# Nanobody recognition of a Porphyromonas ferritin-like domain-containing protein

Target, a ferritin-like domain-containing protein from Porphyromonas: MPTEFGSVADVFTKVYEHECLVTSKIEEMVGIASQERDMASQDFFWKYIREQVEEEDTASSIIDRIKLSREQSLIFLDEELAKV

Starting nanobody, numbered sequentially along the chain: QVQLQESGGGLVMTGGSLRLSCAVSGRTDSIKNSAWFRQAPGKEREFVSGMNWDIGSTYSADSVKDRFTISRDKTKNTVYLQMNSLKPEDTAVYYCAASRNSSLGAMLRLRAYDYWGQGTQVTVSS

Structure prediction before any mutation:
């Protein structure tokens, strides 16, 4: 159980890290479009940045819920062992 | 260490214009993003418009996109929000915010802002 929770948290941590990498690459494209004074490309890439913020927030929320569940599970287990 | 002071709020008629100013002082060399947020009574504080200081790119919420423009005067260390075609739903306290985080995605996040002004009231009457 604790190993299962840790492994799932690791998977979503990698998802989060991947989404952040994608966001950083899109941010590079905004910088290039700004240098080129290409407003249409800036608008296009800003749409994707907004979408990436949502993807990152989703992954982060899942990680937080997994960590909370692990803490609650550990508290419960500690209470059960104290009865023995 | 960084201080933000808004000014320019007030009462304005529907369809009118207003320019908010945010004087930025202190260690301004650490600032990478600035933005305006607003909060209407009983609502959550929401992103209005933001600017990255390194590349100069700006982004505005869809509700204000063609009406509000964020800008910066580097010589005065002042961030502006030009608000045109104002509507009653624009009524709120407007906050200036600044962040040391250079990420464009972070520009959109309330929690990414390290420094906040006290707010200035904008009231748009019918």
């Amino acid at each position: 159980m604790p190993t299962e929770f840790g492994s799932v948290a690791d998977v979503f941590t990698k998802v989060y890290e991947h989404e952040c990498l994608v966001t950083s690459k899109i941010e590079e494209m905004v910088g290039i479009a700004s240098q080129e004074r290409d407003m249409a490309s800036q608008d296009f890439f800003w749409k994707y940045i907004r979408e990436q913020v949502e993807e990152e927030d989703t992954a982060s929320s899942i990680i937080d819920r997994i960590k909370l569940s692990r803490e609650q599970s550990l508290i419960f287990l500690d209470e059960e062992l104290a009865k023995v | 260490q960084v201080q933000l002071q808004e000014s320019g709020g007030g009462l304005v008629m529907t369809g009118g214009s207003l320019r908010l100013s945010c004087a930025v002082s202190g260690r301004t060399d650490s600032i990478k993003n600035s933005a305006w947020f607003r909060q209407a009574p009983g609502k959550e504080r929401e992103f209005v418009s933001g600017m990255n200081w390194d590349i100069g790119s700006t982004y505005s919420a869809d509700s204000v996109k063609d009406r509000f423009t964020i800008s910066r005067d580097k010589t005065k260390n002042t961030v502006y929000l030009q608000m045109n075609s104002l509507k009653p739903e624009d009524t709120a306290v407007y906050y200036c915010a600044a962040s040391r985080n250079s990420s464009l995605g972070a520009m959109l996040r309330l929690r990414a802002y390290d420094y906040w002004g006290q707010g200035t009231q904008v009231t748009v009457s019918s």

All structures and effects on binding described here were computed rather than measured.

## T58I and S103T

The starting nanobody served as the first template. Its T58, in CDR2, only grazed target W46, while S103, in CDR3, hydrogen-bonded to target E27. The predicted result of T58I with S103T was a setback. The variant could not be placed reliably on the target. Both changes added bulk, but their effects could not be separated.

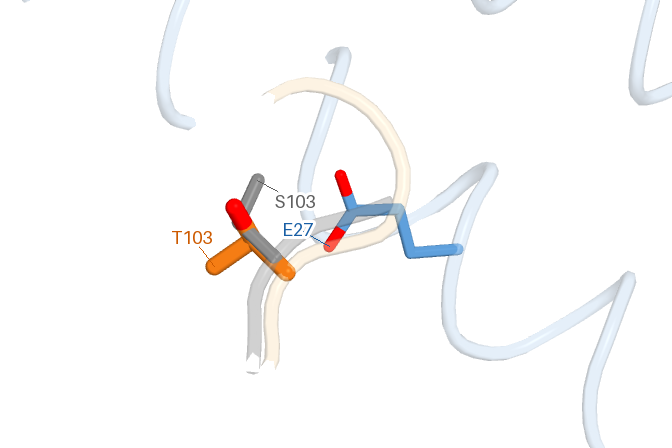
S103T beside target E27, with the old side chain gray, the new one orange and target residues blue. Here and below, any dashes link polar atoms that lie close in one sampled model; the text follows the consensus of the predictions, so the two can differ.

## S57D

Binder S57, in CDR2, formed hydrogen bonds with target Q42 and W46. Carrying S57D, the binder was predicted to bind far worse than the template, and its position became uncertain. Aspartate cannot donate a hydrogen bond as serine does, and its charge may have been costly to bury.

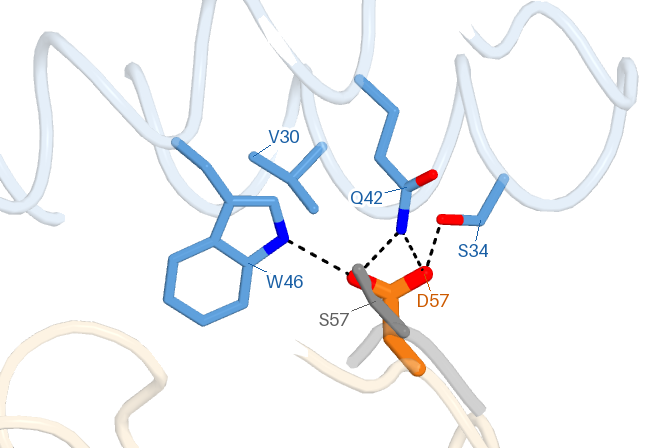
S57D with target V30, S34, Q42 and W46.

## R109T

In CDR3, R109 formed salt bridges with target E56 and D57, lay against V53 and hydrogen-bonded to that residue's backbone. R109T was predicted to weaken binding, and no dependable complex emerged. Threonine, short and neutral, probably could not replace arginine at this acidic patch.

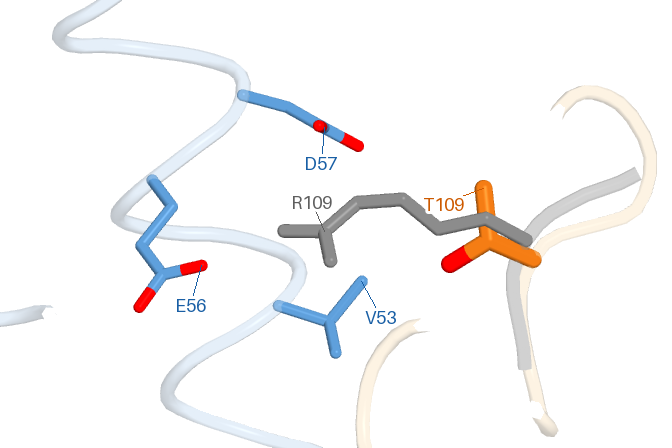
R109T with target V53, E56 and D57.

## L104N

The side chain of L104, in CDR3, nestled among target E27, V30, W46 and I49, and its backbone hydrogen-bonded to E27. L104N amounted to a large predicted setback, leaving the binding geometry unresolved. Asparagine approaches leucine in size, but its polar amide was presumably ill suited to these largely hydrophobic surroundings.

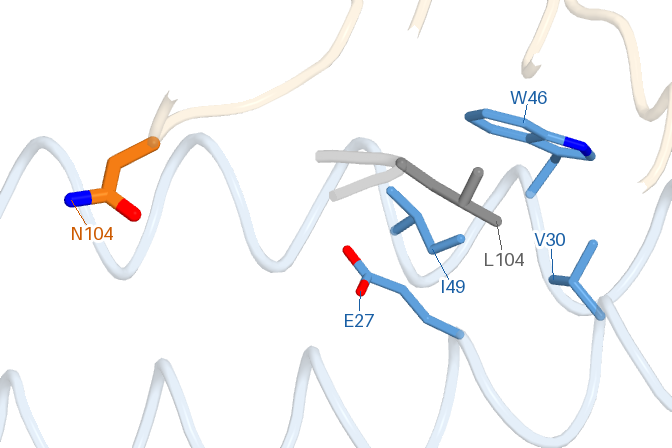
L104N, overlaid on the template's pose, with target E27, V30, W46 and I49.

## L104I and G105N

Binder G105, like its hydrophobic neighbor L104, made a backbone hydrogen bond to target E27. With L104I and G105N, the binder was expected to bind far worse than the template. No trustworthy arrangement was found. Isoleucine's branching near the backbone, or the new side chain at 105, may have disturbed the loop.

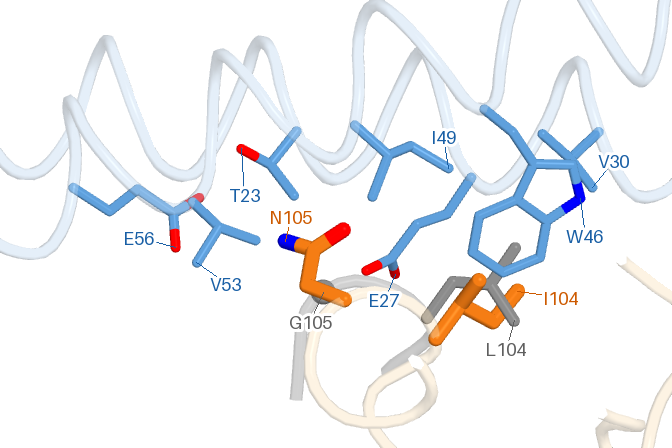
L104I and G105N with target T23, E27, V30, W46, I49, V53 and E56.

## I55Y and S57T

In CDR2, I55 rested on target V30 and made a backbone hydrogen bond to S34, while binder S57 bonded to target Q42 and W46. Together, I55Y and S57T lowered predicted binding and left the docking uncertain. Threonine preserved the hydroxyl, but its extra methyl group or the larger tyrosine could have caused crowding.

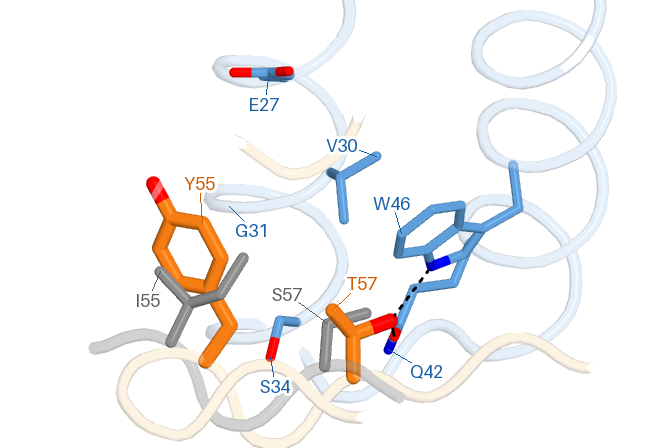
I55Y and S57T with target E27, V30, G31, S34, Q42 and W46.

## M107R

Binder M107, in CDR3, leaned against target W46. The computed verdict on M107R was a large setback, with no well-defined complex. Although arginine can stack on tryptophan, this spot apparently suited a flexible, uncharged side chain better.

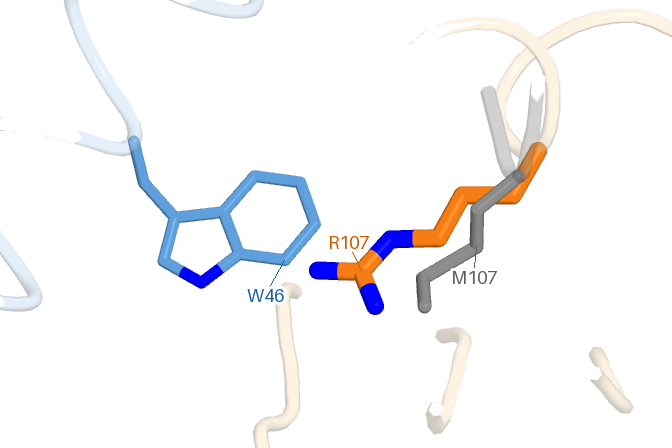
M107R, overlaid on the template's pose, with target W46.

## Y59L

Binder Y59, in CDR2, lay against target W46 and hydrogen-bonded to R50. Bearing Y59L, the nanobody was modelled as binding far worse than the template and could not be positioned with confidence. Leucine lacks both the flat ring and the hydroxyl, and either loss may have mattered.

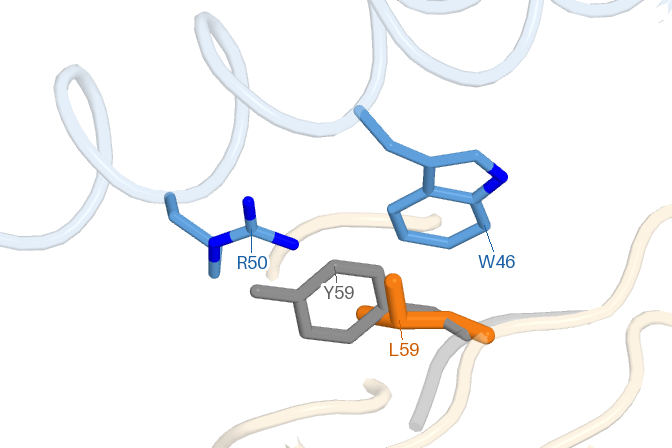
Y59L with target W46 and R50.

## L104G

L104G removed the binder side chain that sat among target E27, V30, W46 and I49. The change was predicted to weaken binding, and the placement was unreliable. Glycine probably left the hydrophobic patch uncovered and loosened the loop. The penalty was smaller than with asparagine, suggesting that a polar group here cost more than a gap.

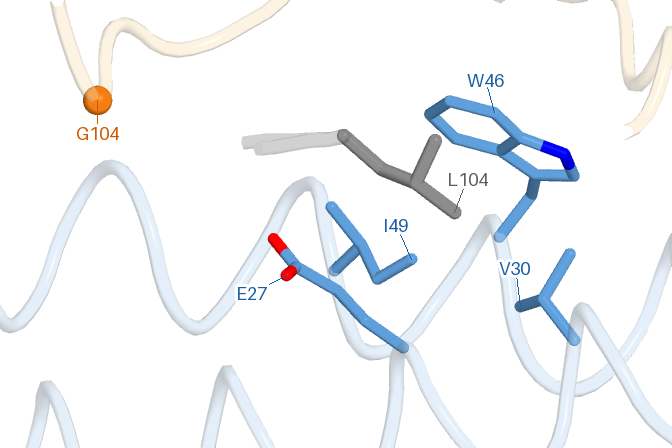
L104G, overlaid on the template's pose, with target E27, V30, W46 and I49.

## S57A

S57A deleted the binder hydroxyl from the position that bonded to target Q42 and W46. In the predictions this was a setback, though milder than S57D, and no convincing complex formed. Since alanine should fit wherever serine does, the missing hydrogen bonds were the likely cause.

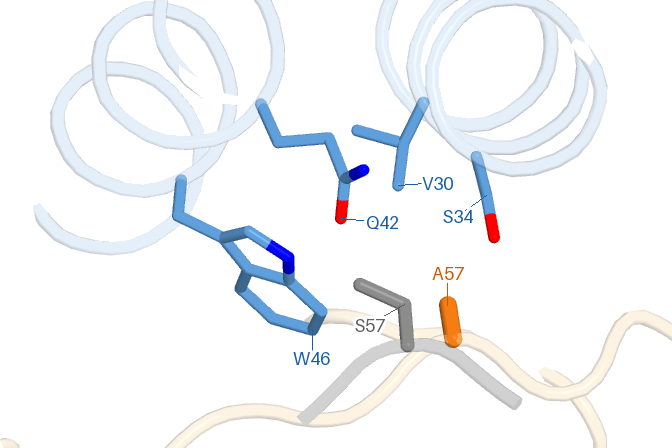
S57A with target V30, S34, Q42 and W46.

## L104F and G105L

Binder L104 and G105 both held target E27 through their backbones, with the leucine also covering the patch around V30. Carrying L104F and G105L, the binder was predicted to bind far worse than the template. Its orientation remained undetermined. The phenyl ring may have been too large, or leucine too nonpolar beside the target's glutamate.

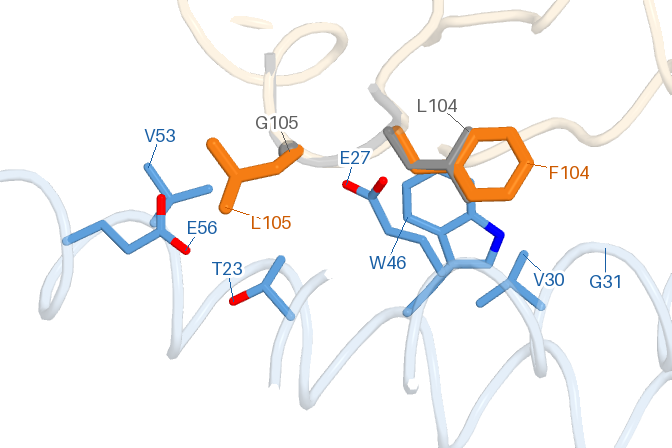
L104F and G105L with target T23, E27, V30, G31, W46, V53 and E56.

## S103P and G105R

Binder S103 and G105 each hydrogen-bonded to target E27, the glycine through its backbone. The combination of S103P and G105R was predicted to strengthen binding greatly, and this variant became the template.

P103 gave up the hydrogen bond and merely brushed E27. R105 kept the backbone bond, lay along target T23 and E27, hydrogen-bonded to S24 and formed salt bridges with E27 and E56. Elsewhere, binder L108 gained contact with target I49, while binder I55 lost its contact with target V30. Arginine plausibly supplied the reach and charge to link the glutamates, and proline may have stiffened the loop, but neither change was tested alone.

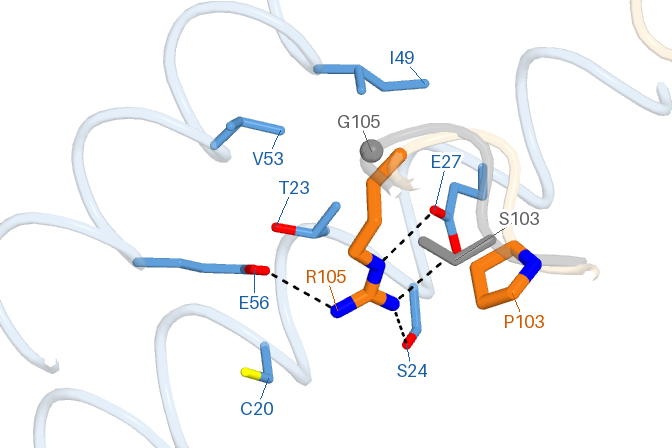
S103P and G105R with target C20, T23, S24, E27, I49, V53 and E56.

## R105Y

The template's R105 engaged target T23, S24, E27 and E56. R105Y brought a large predicted setback, and the complex was no longer well defined. Tyrosine cannot form salt bridges, and its rigid ring may have fitted poorly where arginine's slender chain had run.

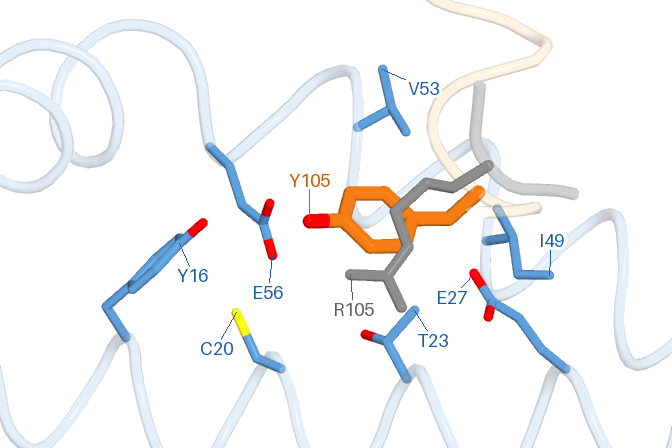
R105Y with target Y16, C20, T23, E27, I49, V53 and E56.

## L108F

In the template's CDR3, L108 contacted target W46, I49 and R50. With L108F, the binder was expected to bind better than the template, and the change was carried forward.

F108 retained those partners and also reached target V53. Further contacts appeared between binder framework residue F47 and target R50, binder S57 and target W46, and binder Y59 and target K47. The broader ring probably covered this helical surface more fully and let neighboring residues settle closer.

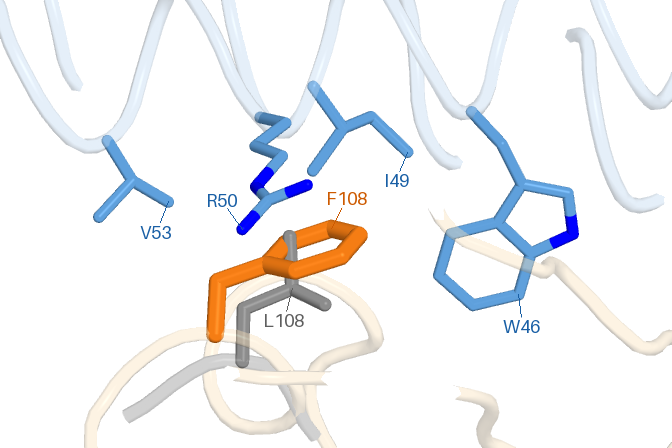
L108F with target W46, I49, R50 and V53.

## S57L and F108L

Binder S57 now lay against target W46 while still bonding to it and to Q42, and binder F108 spanned target W46, I49, R50 and V53. S57L with F108L was predicted to weaken binding sharply, leaving no credible placement. Because the previous template had docked with L108, the evidence pointed to S57L for the lost placement. Leucine probably added unwelcome bulk while removing the hydroxyl.

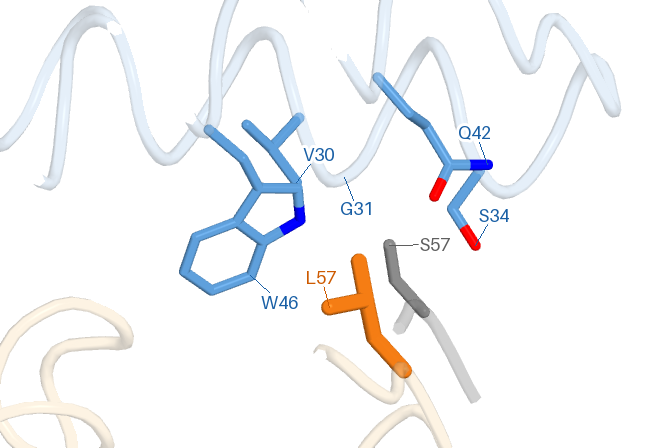
S57L with target V30, G31, S34, Q42 and W46.

## L104W and R105K

Binder L104 still occupied the hydrophobic patch around target V30. Binder R105 engaged target T23, S24, E27 and E56, and also hydrogen-bonded to the backbone of C20. The predicted outcome of L104W with R105K was a large setback, with the binding mode unresolved. Tryptophan may have overfilled the patch, or lysine, despite its charge, may have lacked arginine's reach and spread of hydrogen-bond donors.

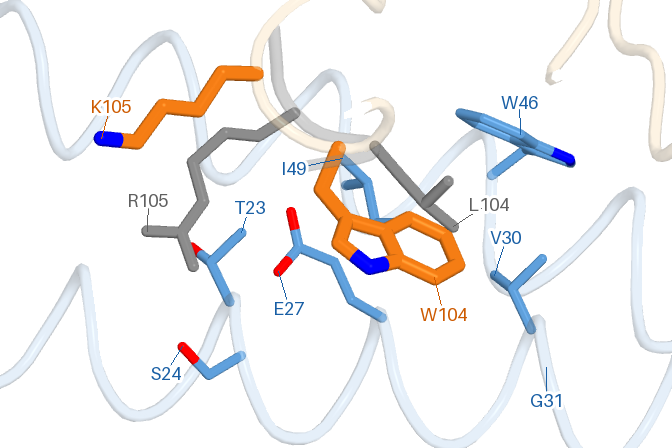
L104W and R105K, overlaid on the template's pose, with target T23, S24, E27, V30, G31, W46 and I49.

## The final design and what the target favors

The best design carried S103P, G105R and L108F. It had a confidently modelled interface and was predicted to bind far better than the starting nanobody.

Final sequence: QVQLQESGGGLVMTGGSLRLSCAVSGRTDSIKNSAWFRQAPGKEREFVSGMNWDIGSTYSADSVKDRFTISRDKTKNTVYLQMNSLKPEDTAVYYCAASRNSPLRAMFRLRAYDYWGQGTQVTVSS

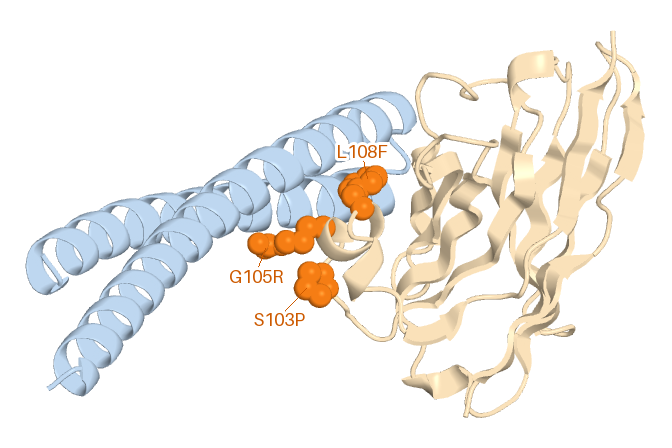
The final complex, with the target pale blue, the binder pale orange and side chains that differ from the start as orange spheres.

The predictions favored hydrophobic cover for the target's helical surface at V30, W46, I49 and V53. The binder supplied it with leucine at 104, methionine at 107, phenylalanine at 108 and tyrosine at 59. Position 108 benefited from a larger ring, whereas no variant that replaced L104 matched its template.

Around that core, the predictions favored complementary charges and hydrogen bonds. Binder R105, introduced together with P103, paired with target E27 and E56, and binder R109 with target E56 and D57. Framework residues D62 and K65 formed salt bridges with target K47 and D43, respectively, although neither was varied. Binder position 57 appeared to need serine's small hydroxyl beside target Q42 and W46.

The predictions argued against charge at binder positions 57 and 107, extra bulk at 57, a polar or absent side chain at 104, and loss of the ring and hydroxyl at 59 or the arginines at 105 and 109.